Student: How does an antibody hold a site that mixes aromatic and aliphatic side chains with exposed backbone and charges of both signs? The target is a bacterial quercetin dioxygenase-like cupin family protein.

Target sequence: MPVVHGSTAPVFDLPNATFTGLASPSRGAKETCVWRTHVKPGAEPDEHSFDREEVVLAISGRAVALLDGVRHEIAAGDAVVIPAGTSFGLGNPYDEPFEAVAVLPVGATARMADGTTLVPAPAR

Starting antibody Fv: VH: QITLKESGPTLVKPTQTLTLTCTVSGFSLSKYDMNWIRQPPGKALEWLGVIEQDGDTHYNAAFMSRLTITKDNSKNQVVLTMNNMDPVDTATYYCARALHMFGFKTLNYWGQGTLVTVSS VL: DIQMTQSPSSLSASVGDRVTITCKASQDVDDKVAWYQQKPGKAPKLLIYDAEYRFTGVPDRFSGSGYGTDFTFTISSLQPEDIATYFCQQNYRYPYTFGQGTKLEIK

Folding the sequences together gives this model.
Amino acid sequence: MPVVHGSTAPVFDLPNATFTGLASPSRGAKETCVWRTHVKPGAEPDEHSFDREEVVLAISGRAVALLDGVRHEIAAGDAVVIPAGTSFGLGNPYDEPFEAVAVLPVGATARMADGTTLVPAPAR
Amino acid sequence: QITLKESGPTLVKPTQTLTLTCTVSGFSLSKYDMNWIRQPPGKALEWLGVIEQDGDTHYNAAFMSRLTITKDNSKNQVVLTMNNMDPVDTATYYCARALHMFGFKTLNYWGQGTLVTVSS
Amino acid sequence: DIQMTQSPSSLSASVGDRVTITCKASQDVDDKVAWYQQKPGKAPKLLIYDAEYRFTGVPDRFSGSGYGTDFTFTISSLQPEDIATYFCQQNYRYPYTFGQGTKLEIK
């Protein structure tokens, strides 16, 4: 299927964020995963790493990215390049929602702070 | 290191109130959902209910009238209270954490379980 | 409530055999089925989540498949340490419900 309509795309709710699954193997992509990320005001970063490079493109609002513990402020129009194996957390200490698009290769595996590994639901 | 541990084991008499405490470490209760599940001897697992990260609760309708789940985030404790216990409630009781990130709701960390025996 | 009907209820196989366990949901649950291993006196251990994905540290011989109402769990080459009871579970909607279990024994 060449077009994934965002209005009917699957939504994955988390306590402080929502993911919307766009491009993935189950939705016709063979090489690249893409999902939207909505981060609520006040969300604290949840650190994790991927075994592949991730790119996060900021669409609206502001956020803080932690890359190997180093704080980076990001705003609409910015892109974050997260090398494979880099600890990454995205937080929103501001009073407005942050919207972004995450891009990863198909098959990328997340490693959580507690050592758990998994394939993200929006990437499947 | 993530750990979950239920209090007990517990012996209660019919009609008494059961109180179980699940003590957790290695994660924040403000960021995860905590579930209670039981297993009567030789029978299937039964989901009792959940307290979500924001404190909202959902209970299995079969137990709803006598079941309360509360938590104290600062003490890392989740408490199950079940009124009017009956011998059929004899089971091993588990607390379990739901997977937090990336859209999962599976019970990925379980306590060791605690035996609750209800008899005269 | 969504009923999870698991079969067989017990199974005996030899080391090296391929073992298949099935689970049928009474309603469509998308891919929201998990599989657990439970050894006597122990808590369940998560093996498979969202029908087909192995949890951290789970050996490659364990796999799952399915979507909708029909789900399959497979051990490709049975090992002695796989003696246990296996449960499916749906987490599509509350109340979460479990299959009655399949007791697996080695011949």
């Amino acid at each position: 299927m060449p077009v994934v309509h965002g209005s009917t795309a699957p939504v994955f709710d988390l306590p402080n964020a929502t993911f919307t699954g766009l491009a993935s193997p189950s939705r016709g992509a063979k090489e690249t995963c893409v999902w939207r990320t909505h981060v609520k005001p006040g969300a604290e970063p949840d650190e994790h790493s991927f075994d592949r490079e991730e790119v996060v493109l900021a669409i609206s609002g502001r956020a803080v990215a932690l890359l190997d513990g180093v704080r980076h402020e990001i705003a609409a129009g910015d892109a974050v390049v997260i090398p494979a194996g880099t600890s990454f957390g995205l937080g929103n200490p501001y009073d407005e929602p942050f919207e972004a698009v995450a891009v990863l290769p198909v098959g990328a595996t997340a490693r959580m702070a507690d050592g758990t590994t998994l394939v993200p639901a929006p990437a499947r | 290191q993530i750990t979950l541990k239920e209090s007990g084991p517990t012996l209660v008499k019919p009609t008494q109130t059961l109180t179980l405490t699940c003590t957790v470490s290695g994660f924040s209760l403000s960021k995860y959902d905590m579930n209670w599940i039981r297993q009567p001897p030789g029978k299937a697992l039964e989901w009792l209910g959940v307290i979500e990260q924001d404190g909202d609760t959902h209970y299995n309708a079969a137990f709803m009238s006598r079941l309360t789940i509360t938590k104290d985030n600062s003490k890392n404790q989740v408490v199950l209270t079940m009124n009017n216990m009956d011998p059929v409630d004899t089971a091993t009781y588990y607390c379990a954490r739901a997977l937090h990130m990336f859209g999962f709701k599976t019970l990925n960390y379980w306590g060791q379980g605690t035996l609750v025996t209800v008899s005269s | 409530d969504i009923q999870m009907t698991q079969s067989p209820s017990s199974l005996s196989a030899s080391v090296g055999d391929r073992v298949t366990i099935t689970c049928k949901a009474s309603q469509d649950v998308d891919d929201k089925v998990a599989w657990y291993q439970q050894k006597p006196g122990k808590a369940p251990k998560l093996l498979i989540y969202d029908a087909e994905y192995r949890f951290t540290g789970v050996p490659d011989r364990f796999s799952g498949s399915g979507y909708g109402t029909d789900f399959t769990f497979t051990i490709s080459s049975l090992q002695p340490e796989d003696i246990a009871t296996y449960f499916c579970q749906q987490n599509y909607r509350y109340p979460y419900t479990f299959g009655q279990g399949t007791k697996l024994e080695i011949k």

Tutor: It has to cover nonpolar surface while giving partners to the polar groups it buries. All structures and outcomes here are computed predictions, untested by experiment. H: and L: mark the antibody's heavy and light chains, target residues have no prefix, and numbering is sequential along each chain.

Student: The first trial is H:K31P+H:H100S. H:K31 forms a salt bridge with D46, and H:H100 rests against P15. What happens?

Tutor: The pair is computed to be unfavorable, so the starting design remains the current lead. No reliable pose emerges. Losing the charge or the ring could matter, but their effects cannot be separated.

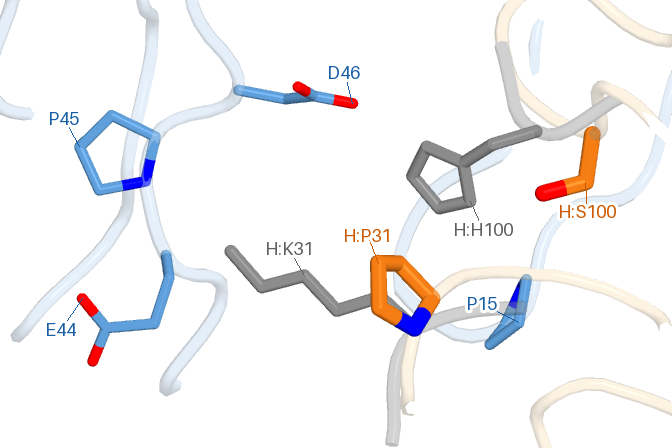
H:H100S+H:K31P near P15, E44, P45 and D46, with old side chains gray, new ones orange and target residues blue. In every panel, a dashed line is a polar contact in that particular model; only those that persist from model to model count as bonds in the text.

Student: What about H:F102G+H:G103F? H:F102 sits among F19, H48, F50, A110, M112, L118 and P120, with a backbone hydrogen bond to A121. H:G103 grazes F12, L14 and A121.

Tutor: This swap is computed to be strongly unfavorable, leaving the binding mode uncertain. Moving the ring along the loop probably empties a largely hydrophobic pocket, and may crowd the glycine's position.

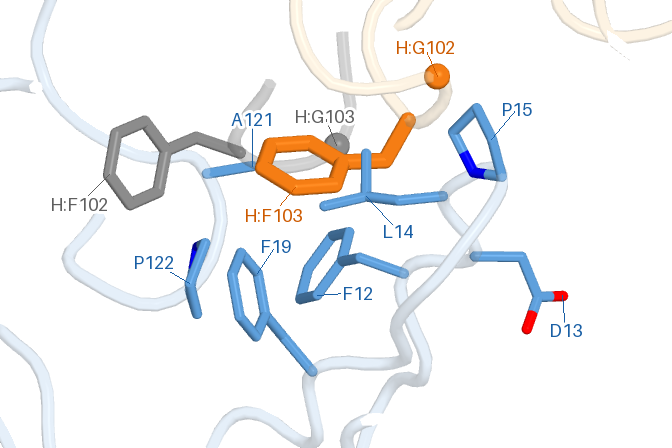
H:F102G+H:G103F laid onto the earlier pose, with F12, L14, F19 and A121.

Student: H:H100E+L:D50Q changes the histidine against P15 and an aspartate salt-bridged to R124. How does it fare?

Tutor: It is computed to be strongly unfavorable, with no dependable pose. Glutamine cannot preserve the charge pair, a plausible cost, though the new glutamate may contribute.

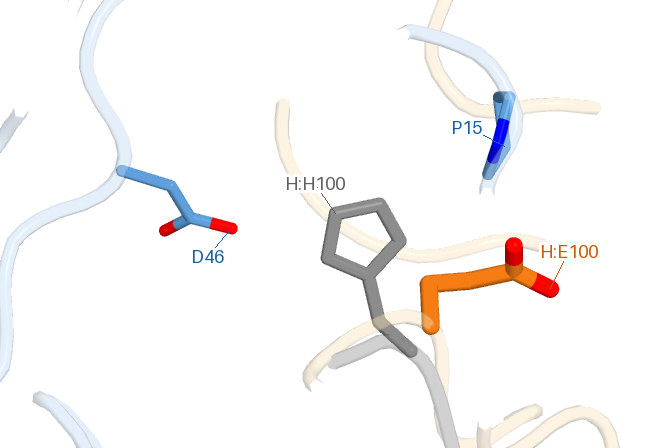
H:H100E with P15 and D46.

Student: And L:D50L alone, replacing that partner of R124?

Tutor: Leucine is computed to be unfavorable. The antibody cannot be placed with confidence, but this isolated mutation suggests that nonpolar bulk is a poor substitute for a carboxylate beside arginine.

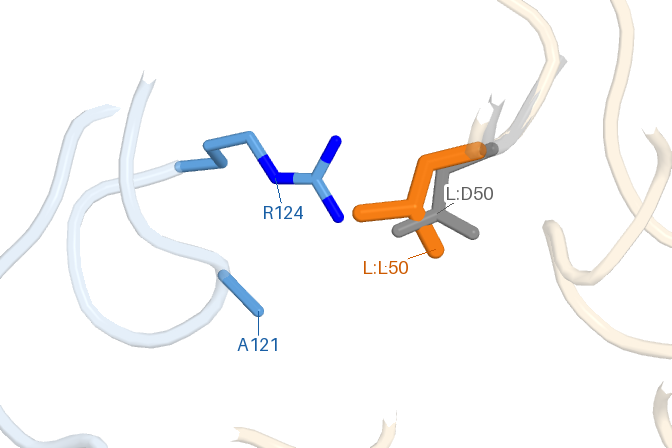
L:D50L laid onto the earlier pose, with A121 and R124.

Student: H:F102T+H:G103F+L:D50K changes the pocket ring, the glycine beside L14 and the partner of R124. What follows?

Tutor: Together they are computed to be strongly unfavorable, again without a trustworthy pose. Threonine probably underfills the pocket and lysine may repel R124, but no mutation can be singled out.

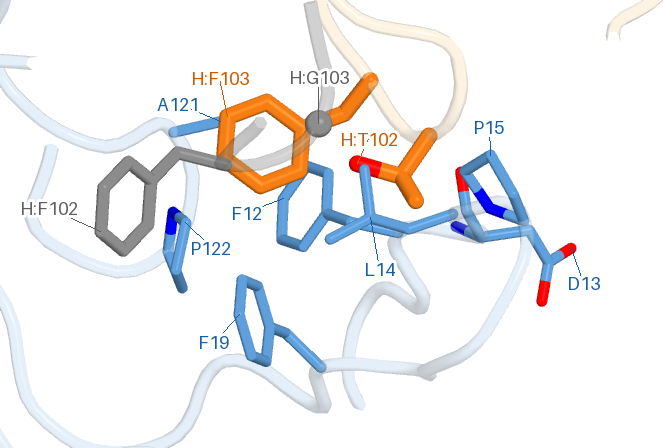
H:F102T+H:G103F laid onto the earlier pose, with F12, L14, F19 and A121.

Student: What does H:F104V do? That phenylalanine lies against L118, V119, P120 and R124.

Tutor: It is computed to be favorable and gives the new current lead. Valine packs only against L118, so the contacts do not explain the gain. Perhaps a smaller side chain lets the loop settle more easily.

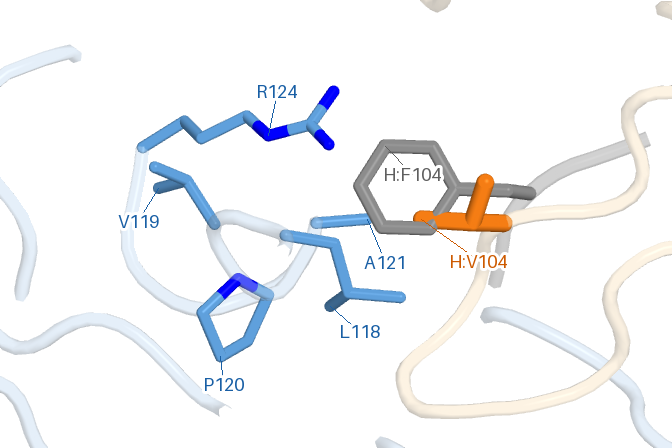
H:F104V with L118, V119, P120, A121 and R124.

Student: Next is H:F102W+L:D31Y. In the current lead, H:F102 also reaches W35 in its pocket, and L:D31 forms a salt bridge with R124.

Tutor: The combination is computed to be unfavorable. Tryptophan keeps most pocket contacts, exchanging W35 for P122, while tyrosine only brushes F12, A121 and R124. L:Y49 gains contact with R124, and H:H100 leaves P15. Either the larger pocket ring or the lost salt bridge could be responsible.

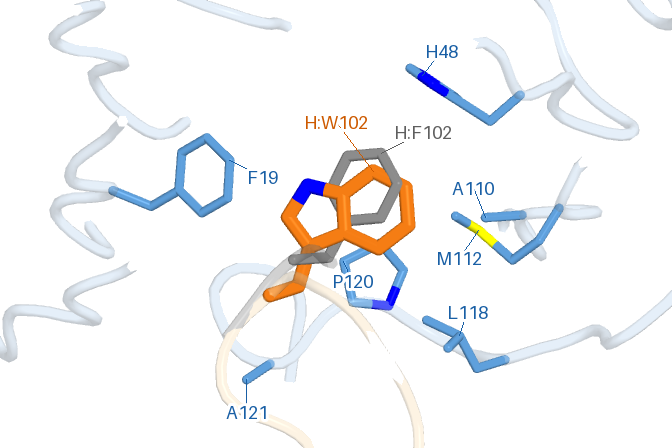
H:F102W with F19, H48, A110, M112, L118 and P120.

Student: How about H:Q53Y+H:A98R+L:Y49V? H:Q53 touches P15, H:A98 has no persistent target contact, and L:Y49 touches L118 and hydrogen-bonds to the V119 backbone.

Tutor: This set is computed to be favorable, and all three mutations enter the current lead. H:Y53 lies against P15 and hydrogen-bonds to its backbone, while H:H100 gains a bond to the D13 backbone. Neither H:R98 nor L:V49 steadily touches the target. Aromatic rings pair well with proline, so tyrosine is a plausible contributor, although its effect is not isolated.

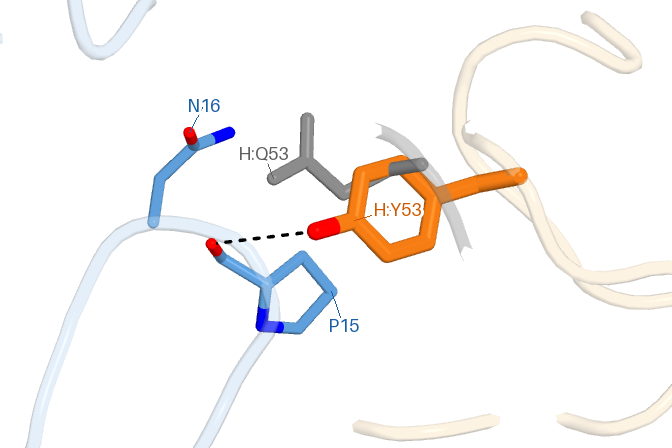
H:Q53Y with P15 and N16.

Student: H:Y53T+L:D50S replaces that tyrosine on P15 and the aspartate paired with R124. What is the result?

Tutor: Against the current lead, it is computed to be unfavorable. Threonine scarcely reaches P15, and serine offers R124 a hydrogen bond in place of a salt bridge. New packing between H:L99 and T116 apparently fails to compensate.

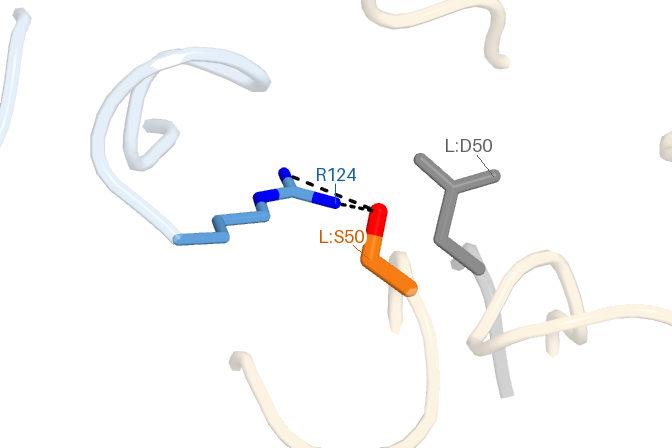
L:D50S with R124.

Student: And H:H100N+H:M101Y? The histidine bonds to the D13 backbone and touches L14 and P15, while the methionine contacts D46 and M112.

Tutor: The pair is computed to be favorable, and both are carried forward. H:N100 keeps the D13 bond and L14 contact. H:Y101 lies across M112, D114, T116 and L118 and hydrogen-bonds to D114. A ring tipped with a hydroxyl seems suited to this mixed surface, though asparagine may share the credit.

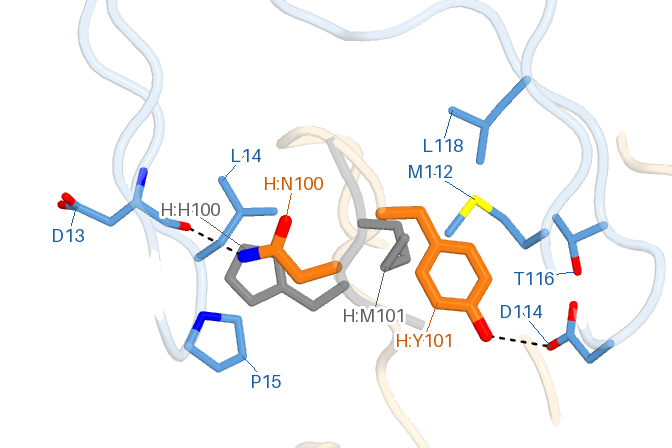
H:M101Y+H:H100N with D13, L14, M112, D114, T116 and L118.

Student: Then comes H:N100F+H:N108E. H:N100 holds D13 and L14, whereas H:N108 has no regular target partner.

Tutor: That trial is computed to be unfavorable. Phenylalanine touches D13, L14 and P15 but loses the hydrogen bond. Glutamate sits near the similarly charged D114, and L:T56 loses its packing against T116. Both the missing bond and charge repulsion are possible causes.

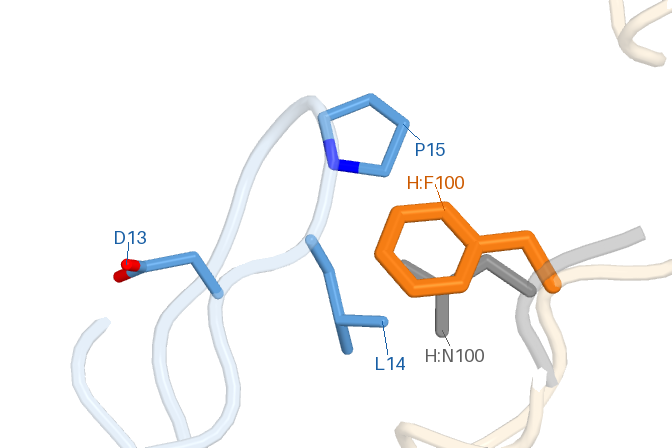
H:N100F with D13, L14 and P15.

Student: What of L:V29I, where valine makes no lasting contact with the target?

Tutor: It is computed to be roughly neutral, and the current lead keeps valine. Isoleucine also stays off the target, which probably explains the indifference.

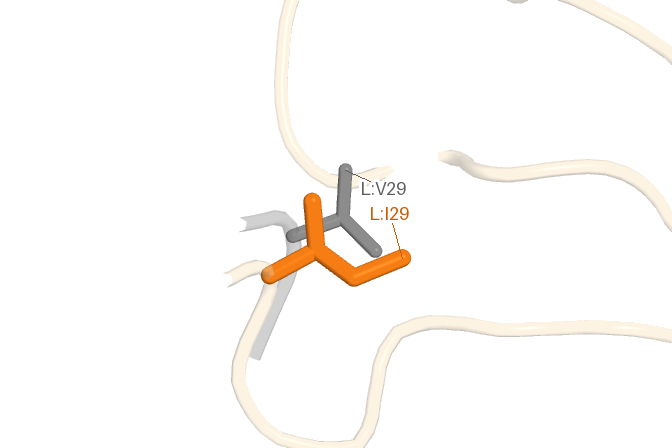
L:V29I, with no target residue close enough to draw.

Student: H:F102V+H:V104Q changes the pocket phenylalanine and the valine that now rests on A121. How does that compare?

Tutor: The change is computed to be strongly unfavorable. The pose shifts, with H:V102 touching F12, L14, F19 and P122, and H:Q104 skimming L118 and R124. Salt bridges form from H:K31 to E44 and L:D31 to R124, but L:K32 brings positive charge near R124. The H:R97 salt bridge to D114 disappears, as do the D13 bond and the packing of L:T56 on T116. Valine is probably too short to anchor the loop, although glutamine may also disturb it.

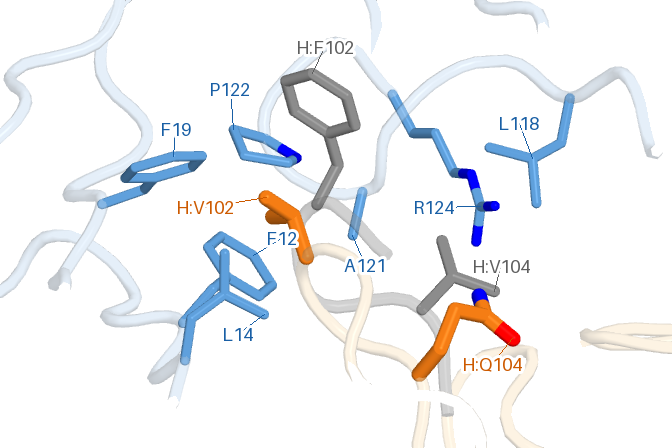
H:F102V+H:V104Q with F12, L14, F19, L118, P122 and R124.

Student: And H:N108L alone, at the asparagine without a steady target contact?

Tutor: This mutation is computed to be unfavorable. Leucine finds no steady partner either, so direct contacts offer no explanation. L:T56 loses its packing on T116, hinting at an indirect effect.

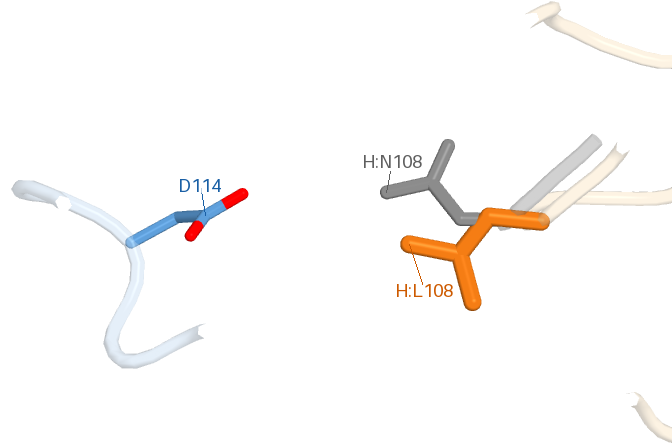
H:N108L with D114.

Student: What about H:K31L+H:V104E+L:F55L? H:K31 now has no stable target contact, H:V104 touches A121, and L:F55 rests on T116.

Tutor: These are computed to be strongly unfavorable together. H:E104 forms a salt bridge with R124, but H:L31 merely grazes P15 and N16, and L:L55 hardly meets T117. H:R97 loses its bridge to D114, H:N100 its bond to D13, and H:F102 its contact with L118. The new charge pair seemingly cannot offset these losses.

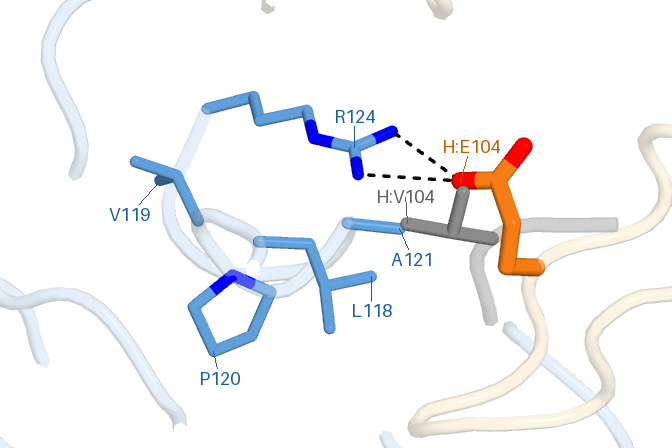
H:V104E with L118, V119, P120, A121 and R124.

Student: Which design is best overall?

Tutor: The one carrying H:Q53Y+H:A98R+H:H100N+H:M101Y+H:F104V+L:Y49V. It is computed to be far more favorable than the start, with a confidently predicted interface.

Its sequence: VH: QITLKESGPTLVKPTQTLTLTCTVSGFSLSKYDMNWIRQPPGKALEWLGVIEYDGDTHYNAAFMSRLTITKDNSKNQVVLTMNNMDPVDTATYYCARRLNYFGVKTLNYWGQGTLVTVSS VL: DIQMTQSPSSLSASVGDRVTITCKASQDVDDKVAWYQQKPGKAPKLLIVDAEYRFTGVPDRFSGSGYGTDFTFTISSLQPEDIATYFCQQNYRYPYTFGQGTKLEIK

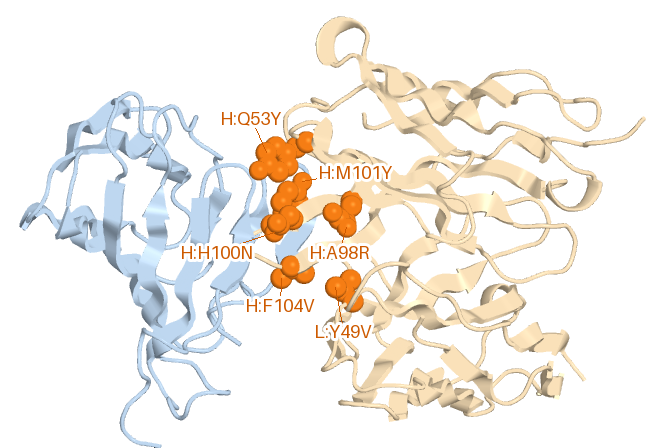
The whole final complex, with the target pale blue, the binder pale orange and side chains that differ from the start as orange spheres.

Student: So what does this target want from a binder?

Tutor: The predictions favor a hydrophobic anchor surrounded by well-matched polar contacts. H:F102 fills the pocket, followed by glycine at H:103 and a compact valine at H:104. H:Y53 covers P15, H:Y101 combines packing with a hydrogen bond to D114, and H:N100 bonds to the D13 backbone, though support for these three comes from combined mutations. L:D50 and H:R97 supply opposite charges for R124 and D114, while L:F55 and L:T56 cover T116.

The predictions disfavor designs that move, shrink or enlarge the pocket ring, though these always carry other mutations. They also argue against removing the charge of L:D50, replacing H:N108 with leucine or glutamate, and gaining a peripheral salt bridge at the expense of the central loop's contacts.